Q: How can an antibody grip a surface where acidic side chains crowd around small hydrophobic patches? That is the problem posed by this site on acyl carrier protein from Pseudomonadota.

The target sequence is MSHDTQDLEQEILDVLFERLSKFPVKSGALTAETSLVADMSLDSVNMMELLMEVEDTFDVSFPLNMMANVDTVQNLADQIKLLVEKKS

The starting antibody Fv is VH: DVQLQESGPSLVKPSQTLSLTCSVTGDTLFLYYWSWIRKFPGNRLEYMGFVSKKGKTGYNPSLKSRISITRDTSKNQYYLDLNSVTTEDTATYYCANMLSGYWGQGTLVTVSA VL: DIVLTQSPATLSVTPGNSVSLSCRASQSVNSALHWYQQKSHESPRLLIKYLAIRASGIPSRFSGSGSGTDFTLSINSVETEDFGMYFCQQGGSSHSTFGGGTKLEIK

Computed backbone of the complex, before any changes:
Amino acid sequence: MSHDTQDLEQEILDVLFERLSKFPVKSGALTAETSLVADMSLDSVNMMELLMEVEDTFDVSFPLNMMANVDTVQNLADQIKLLVEKKS
Amino acid sequence: DVQLQESGPSLVKPSQTLSLTCSVTGDTLFLYYWSWIRKFPGNRLEYMGFVSKKGKTGYNPSLKSRISITRDTSKNQYYLDLNSVTTEDTATYYCANMLSGYWGQGTLVTVSA
Amino acid sequence: DIVLTQSPATLSVTPGNSVSLSCRASQSVNSALHWYQQKSHESPRLLIKYLAIRASGIPSRFSGSGSGTDFTLSINSVETEDFGMYFCQQGGSSHSTFGGGTKLEIK
């Protein structure tokens, strides 16, 4: 198994956690399983700002249609990982 | 196996600029934010600021007029410049990647006449 | 200015016993609260990030909890290698502060 794949996932999660840590979580701690809408009540502006920061950080373009597959922090990390891996 | 190493002078005179280098080895593909932290005598830690891989910076407001953090990505090096130092800037200086928990070993810088 | 107040300043414990270290913030820090260990002659070591997420390689005897302004680092069954300084930190990459630390020492 390549350590690069596990390292990339953790780096993406760390960036997402840093950006999301500014928002209250309705119950429990912020984790990879936290729902962006249900648990954190992020509105469309917060989501767009988050995506813009992700795009800048990882030098990717995040297609909005990929948000259809995103509920949790982990789901978003998975989509970002796919985009980063395509660049290489 | 990422390693960070601080280097620079161990003694700086008041009013001068303290300049330190953080040299990074190992796989840094996933490491984006690079920070400087210092520990004063008496074990007080102070976050100084960061520079991102793309050059975005953020500084502790208490240092904002005196601090500059820059990088050279081709050398995998990150730099701290602290202007107009006084004896109160005597501390052990660390570079770190805060998101991954990698820290340099630290370098003691003494500011004295 | 967010102030982090750690208590107690020193905590003496016999190995094998469990301890809790307190960190209180002057205002809410949401999930942006982290814990570090620093042993003598070593650099800080990240233990817990974002309230409760253990950093890579950190043993499960370390756990974090809390919310709002009141946070706890718990160490179940303290081992001899755990003695040293513990710091809480709030914030992220751009504006951050550290607590004053708790020294964990052998009883």

A: It must cover the nonpolar patches while leaving the charges water or suitable partners. All structures and binding outcomes here come from modelling, not measurement. Numbering is sequential along each chain, and each design is compared with the baseline, the best so far.

Q: What does heavy-chain F30Y + light-chain S93T do?

A: The pair is predicted to be advantageous and becomes the baseline. In CDR-H1, Y30 keeps the contacts with target L8 and E11 and adds V84. In CDR-L3, T93 retains a backbone hydrogen bond to target E18, while packing replaces the side-chain bond. Heavy-chain K54 also gains a salt bridge to target D56. Neither replacement can be credited alone.

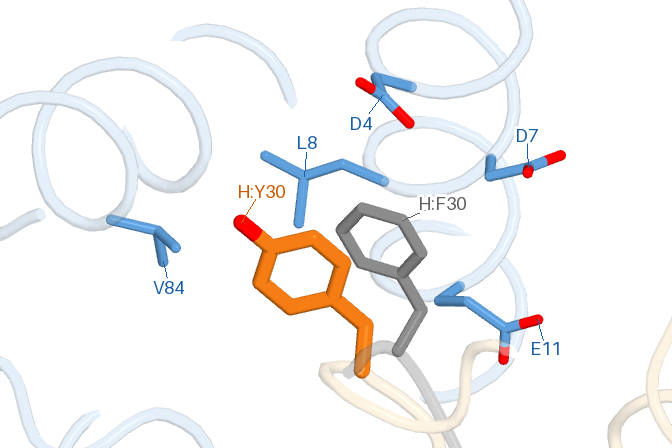
Heavy-chain F30Y near target L8, E11 and V84, with the old side chain gray, the new one orange and target residues blue. The close-ups each come from a single predicted structure, whose polar contacts are dashed; the text follows the consensus of the predictions, so the two can differ.

Q: And light-chain N30Y, in CDR-L1?

A: It is predicted to be tolerated, and the baseline stays. Tyrosine lies against target K22, F23 and P24 as asparagine does, but loses the hydrogen bond to the K22 backbone. That bond seems dispensable, or the ring compensates.

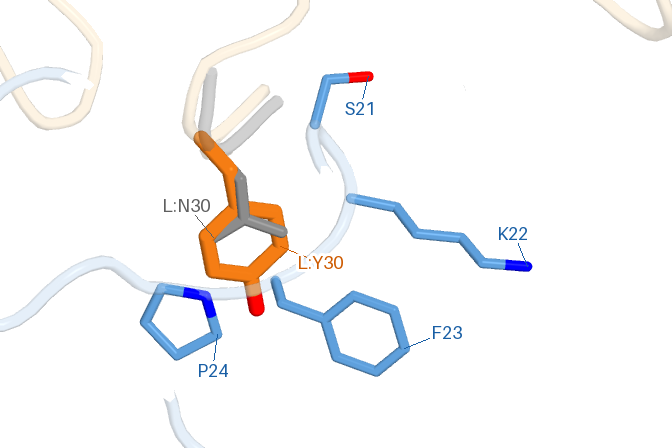
Light-chain N30Y beside target K22, F23 and P24.

Q: What about heavy-chain S100D, in CDR-H3?

A: Predicted affinity decreases, so it is dropped. Serine only grazes target E11 and D14, whereas aspartate brings a negative charge close to both, probably causing repulsion. Heavy-chain Y30 also loses target V84.

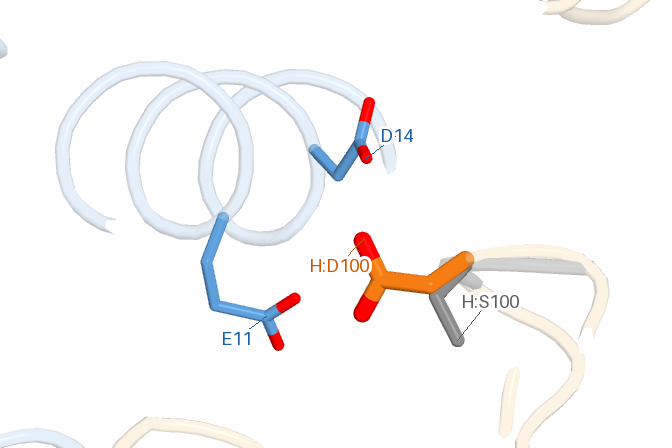
Heavy-chain S100D near target E11 and D14.

Q: How does heavy-chain S100R fare?

A: It is predicted to strengthen binding and joins the baseline. Arginine reaches beyond serine to form a salt bridge with target D7 and rest against Q10. A long, positive side chain plausibly suits this acidic helix, even though heavy-chain D27 now approaches the like-charged target D7.

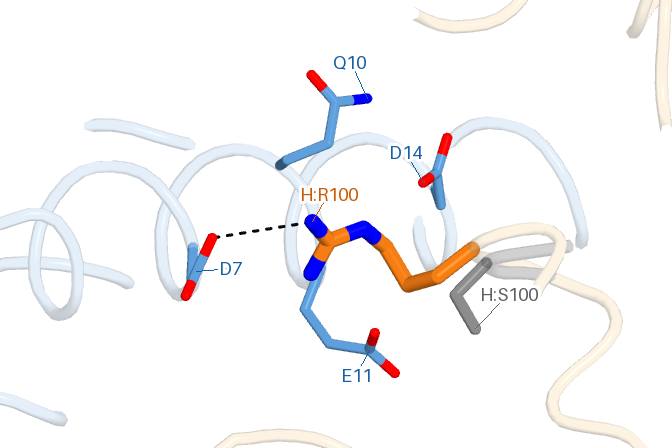
Heavy-chain S100R with target D7, Q10, E11 and D14.

Q: What happens with heavy-chain R100S + light-chain Y50H?

A: Predicted affinity decreases sharply, and neither is kept. Serine gives up the contacts with target D7 and Q10. In CDR-L2, histidine still meets target F17 and E18, but loses tyrosine's contact with S21 and its hydrogen bonds to the D14 and E18 backbone. Removing arginine undoes an earlier gain, so histidine's share is uncertain.

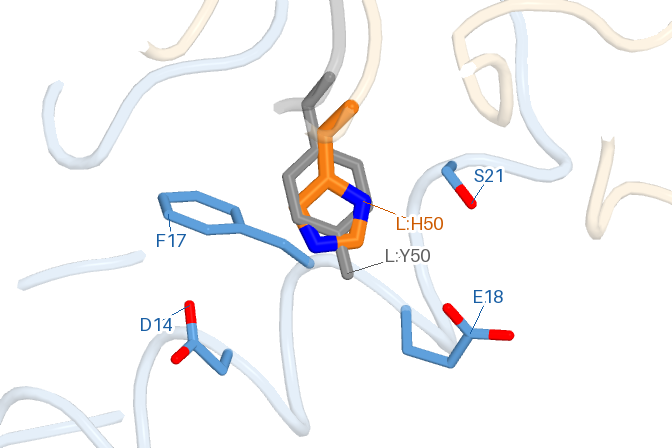
Light-chain Y50H facing target D14, F17, E18 and S21.

Q: And light-chain Y50S by itself?

A: This design is predicted to be severely damaging, so tyrosine stays. Serine hardly reaches target F17 and S21, and the backbone hydrogen bonds vanish. The position appears to need a ring large enough to cover the helix.

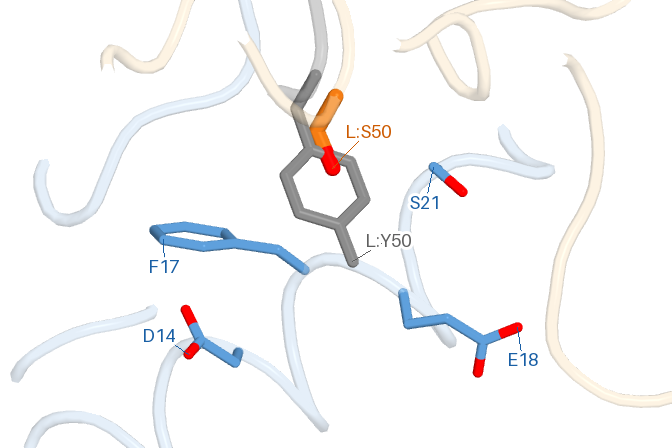
Light-chain Y50S facing target D14, F17, E18 and S21.

Q: What does light-chain V29T do, in CDR-L1?

A: It is predicted to weaken binding greatly and is discarded. Both residues only brush target S21, so the contacts do not explain this. Perhaps the loop depends on a nonpolar side chain for its shape.

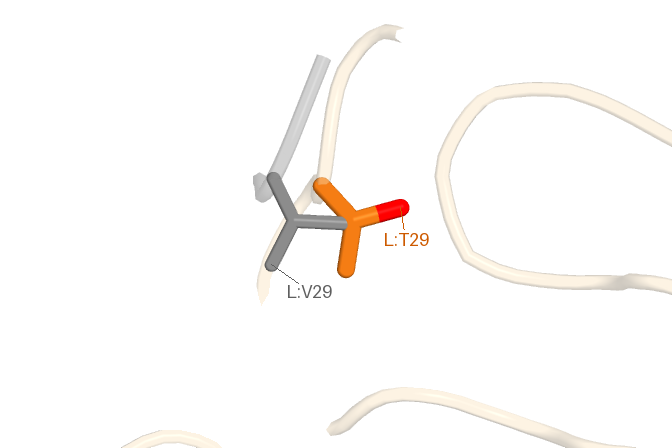
Light-chain V29T, with no target residue close enough to be drawn.

Q: How about heavy-chain Y30W?

A: Predicted affinity is essentially unchanged, and Y30 remains. Tyrosine now sits against target D4 and L8. Tryptophan keeps both, adds D7 and V84, and hydrogen bonds to the D4 backbone. Extra contact does not automatically bring a gain.

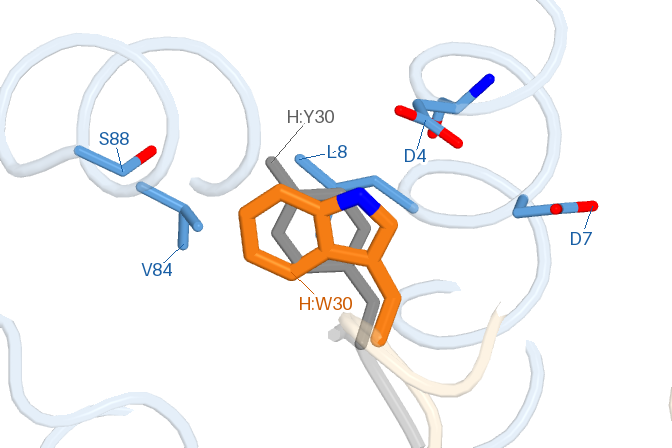
Heavy-chain Y30W among target D4, D7, L8 and V84.

Q: What comes of heavy-chain L31N + light-chain S31E?

A: The pair is predicted to be highly damaging and is set aside. In the baseline, heavy-chain L31 skims target E11, while light-chain S31 nestles against target S21 and L30, sharing a backbone-to-backbone hydrogen bond with S21. The new complex cannot be modelled reliably, so its contacts are unknown. Glutamate may crowd that spot, but either replacement could be responsible.

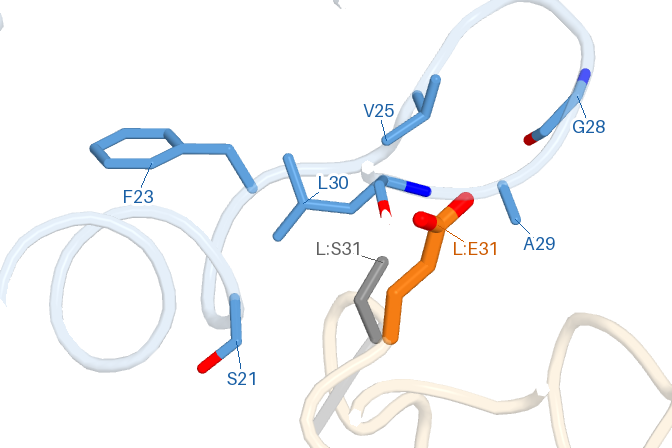
Light-chain S31E, laid onto the earlier design's pose, near target S21, F23, V25 and L30.

Q: And heavy-chain Y30L + light-chain N30L?

A: Predicted affinity decreases steeply, leaving the baseline as it is. The heavy-chain leucine keeps target L8 but loses D4. The light-chain leucine keeps target K22, F23 and P24 without the hydrogen bond. Since light-chain N30Y loses that bond harmlessly, the missing heavy-chain ring is the likelier cause, though this design cannot separate them.

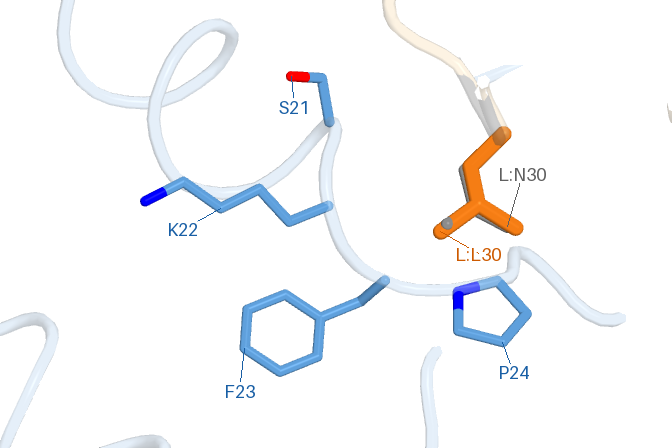
Light-chain N30L beside target K22, F23 and P24.

Q: What about light-chain S31K?

A: It is predicted to weaken binding drastically and is not kept. No trustworthy pose emerges to compare with serine's fit against target S21 and L30. With long side chains of either charge appearing in poor designs, size is a likelier problem here than charge.

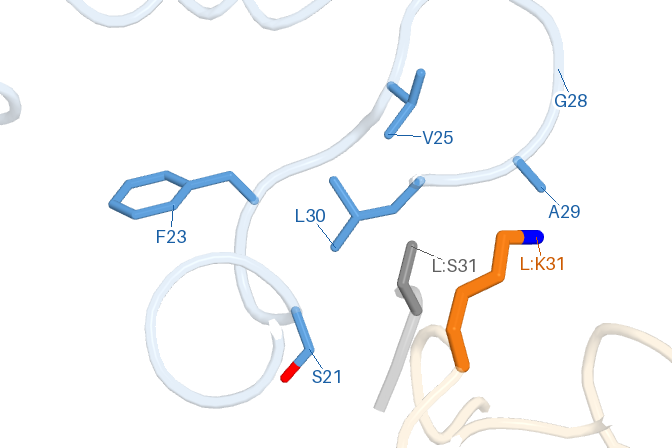
Light-chain S31K near target S21, F23, V25 and L30.

Q: How does light-chain N30E compare?

A: This replacement is predicted to be tolerated, without displacing the baseline. Glutamate keeps the packing on target K22, F23 and P24 and loses the backbone hydrogen bond. No salt bridge to K22 appears, although heavy-chain R100 gains one to target E11.

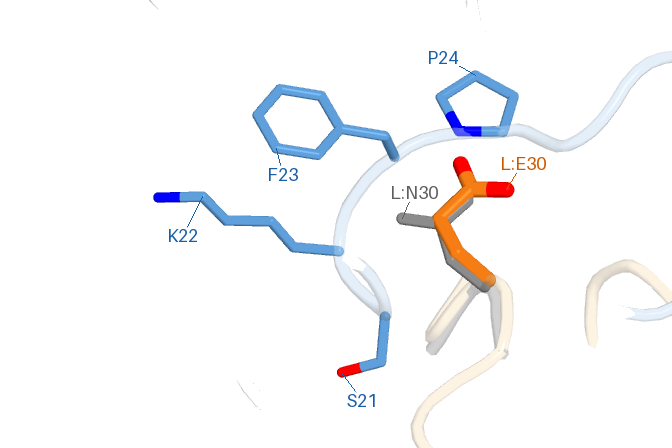
Light-chain N30E beside target K22, F23 and P24.

Q: What does light-chain G92Y do, in CDR-L3?

A: Predicted affinity increases, and it is carried forward. Glycine makes only glancing contact with target E18, while tyrosine lies against K22, whose long hydrocarbon stem can suit a ring. Light-chain A32 gains packing and a backbone hydrogen bond with target S21. Together these seem to outweigh the lost bond from light-chain T93 to target E18.

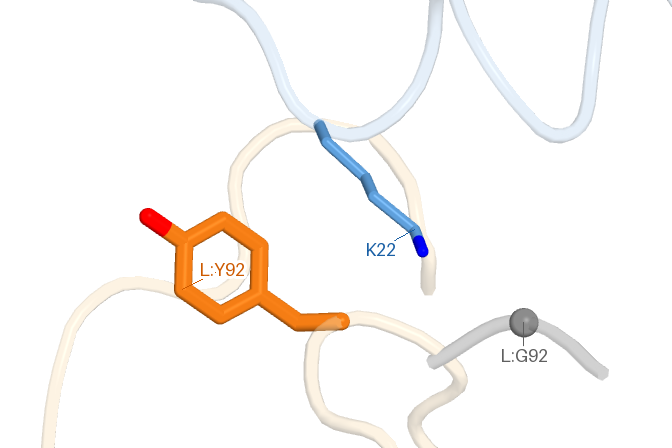
Light-chain G92Y by target K22, with the old binder laid onto the new pose.

Q: And heavy-chain R100K?

A: It is predicted to be damaging, so arginine stays. Lysine trades the salt bridge with target D7 for one with D14. Positive charge alone is apparently insufficient, and arginine's longer reach and broader charged group may fit these acids better.

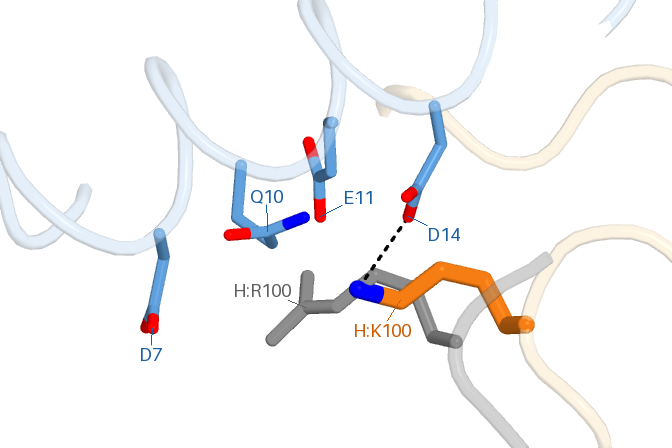
Heavy-chain R100K with target D7, Q10, E11 and D14.

Q: What happens with heavy-chain Y32V, in CDR-H1?

A: It is predicted to be advantageous and enters the baseline. Tyrosine contacts target E11, T57 and F58, whereas valine scarcely meets T57. Heavy-chain K54 also loses its salt bridge to target D59 and its hydrogen bond to the D56 backbone. Heavy-chain Y30 gains target T57, so valine may make room for it, but the contacts explain the gain only partly.

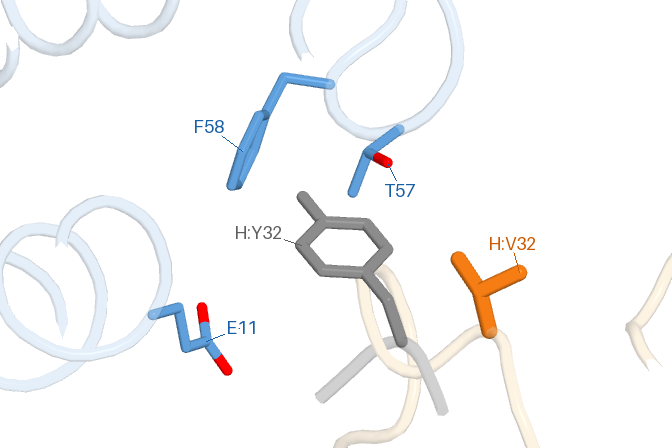
Heavy-chain Y32V near target E11, T57 and F58.

Q: Which design is best overall?

A: The one carrying heavy-chain F30Y + Y32V + S100R and light-chain G92Y + S93T. Its predicted binding is far stronger than the start's, and its interface is confidently modelled.

Its sequence is VH: DVQLQESGPSLVKPSQTLSLTCSVTGDTLYLVYWSWIRKFPGNRLEYMGFVSKKGKTGYNPSLKSRISITRDTSKNQYYLDLNSVTTEDTATYYCANMLRGYWGQGTLVTVSA VL: DIVLTQSPATLSVTPGNSVSLSCRASQSVNSALHWYQQKSHESPRLLIKYLAIRASGIPSRFSGSGSGTDFTLSINSVETEDFGMYFCQQGYTSHSTFGGGTKLEIK

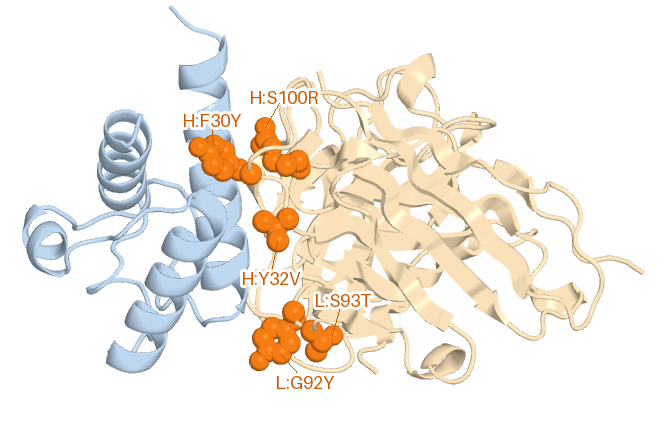
The final complex, with the target pale blue, the binder pale orange and side chains that differ from the start as orange spheres.

Q: What does this target want from a binder?

A: The predictions favor aromatic rings on its nonpolar surfaces: heavy-chain Y30 on target L8, T57, F58 and V84, light-chain Y50 on target F17, E18 and S21, and light-chain Y92 on target K22. They favor arginine at heavy-chain 100, which ends up paired with target D14, and valine over tyrosine at heavy-chain 32. Salt bridges from light-chain K49 to target D14 and heavy-chain K54 to target D56 also feature, though neither is tested directly.

Light-chain 31 appears to need a small residue so that the backbone can meet target S21, while light-chain 30 accepts tyrosine or glutamate. The predictions argue against an acid at heavy-chain 100, a long side chain at light-chain 31, shrinking light-chain Y50, and making light-chain V29 polar.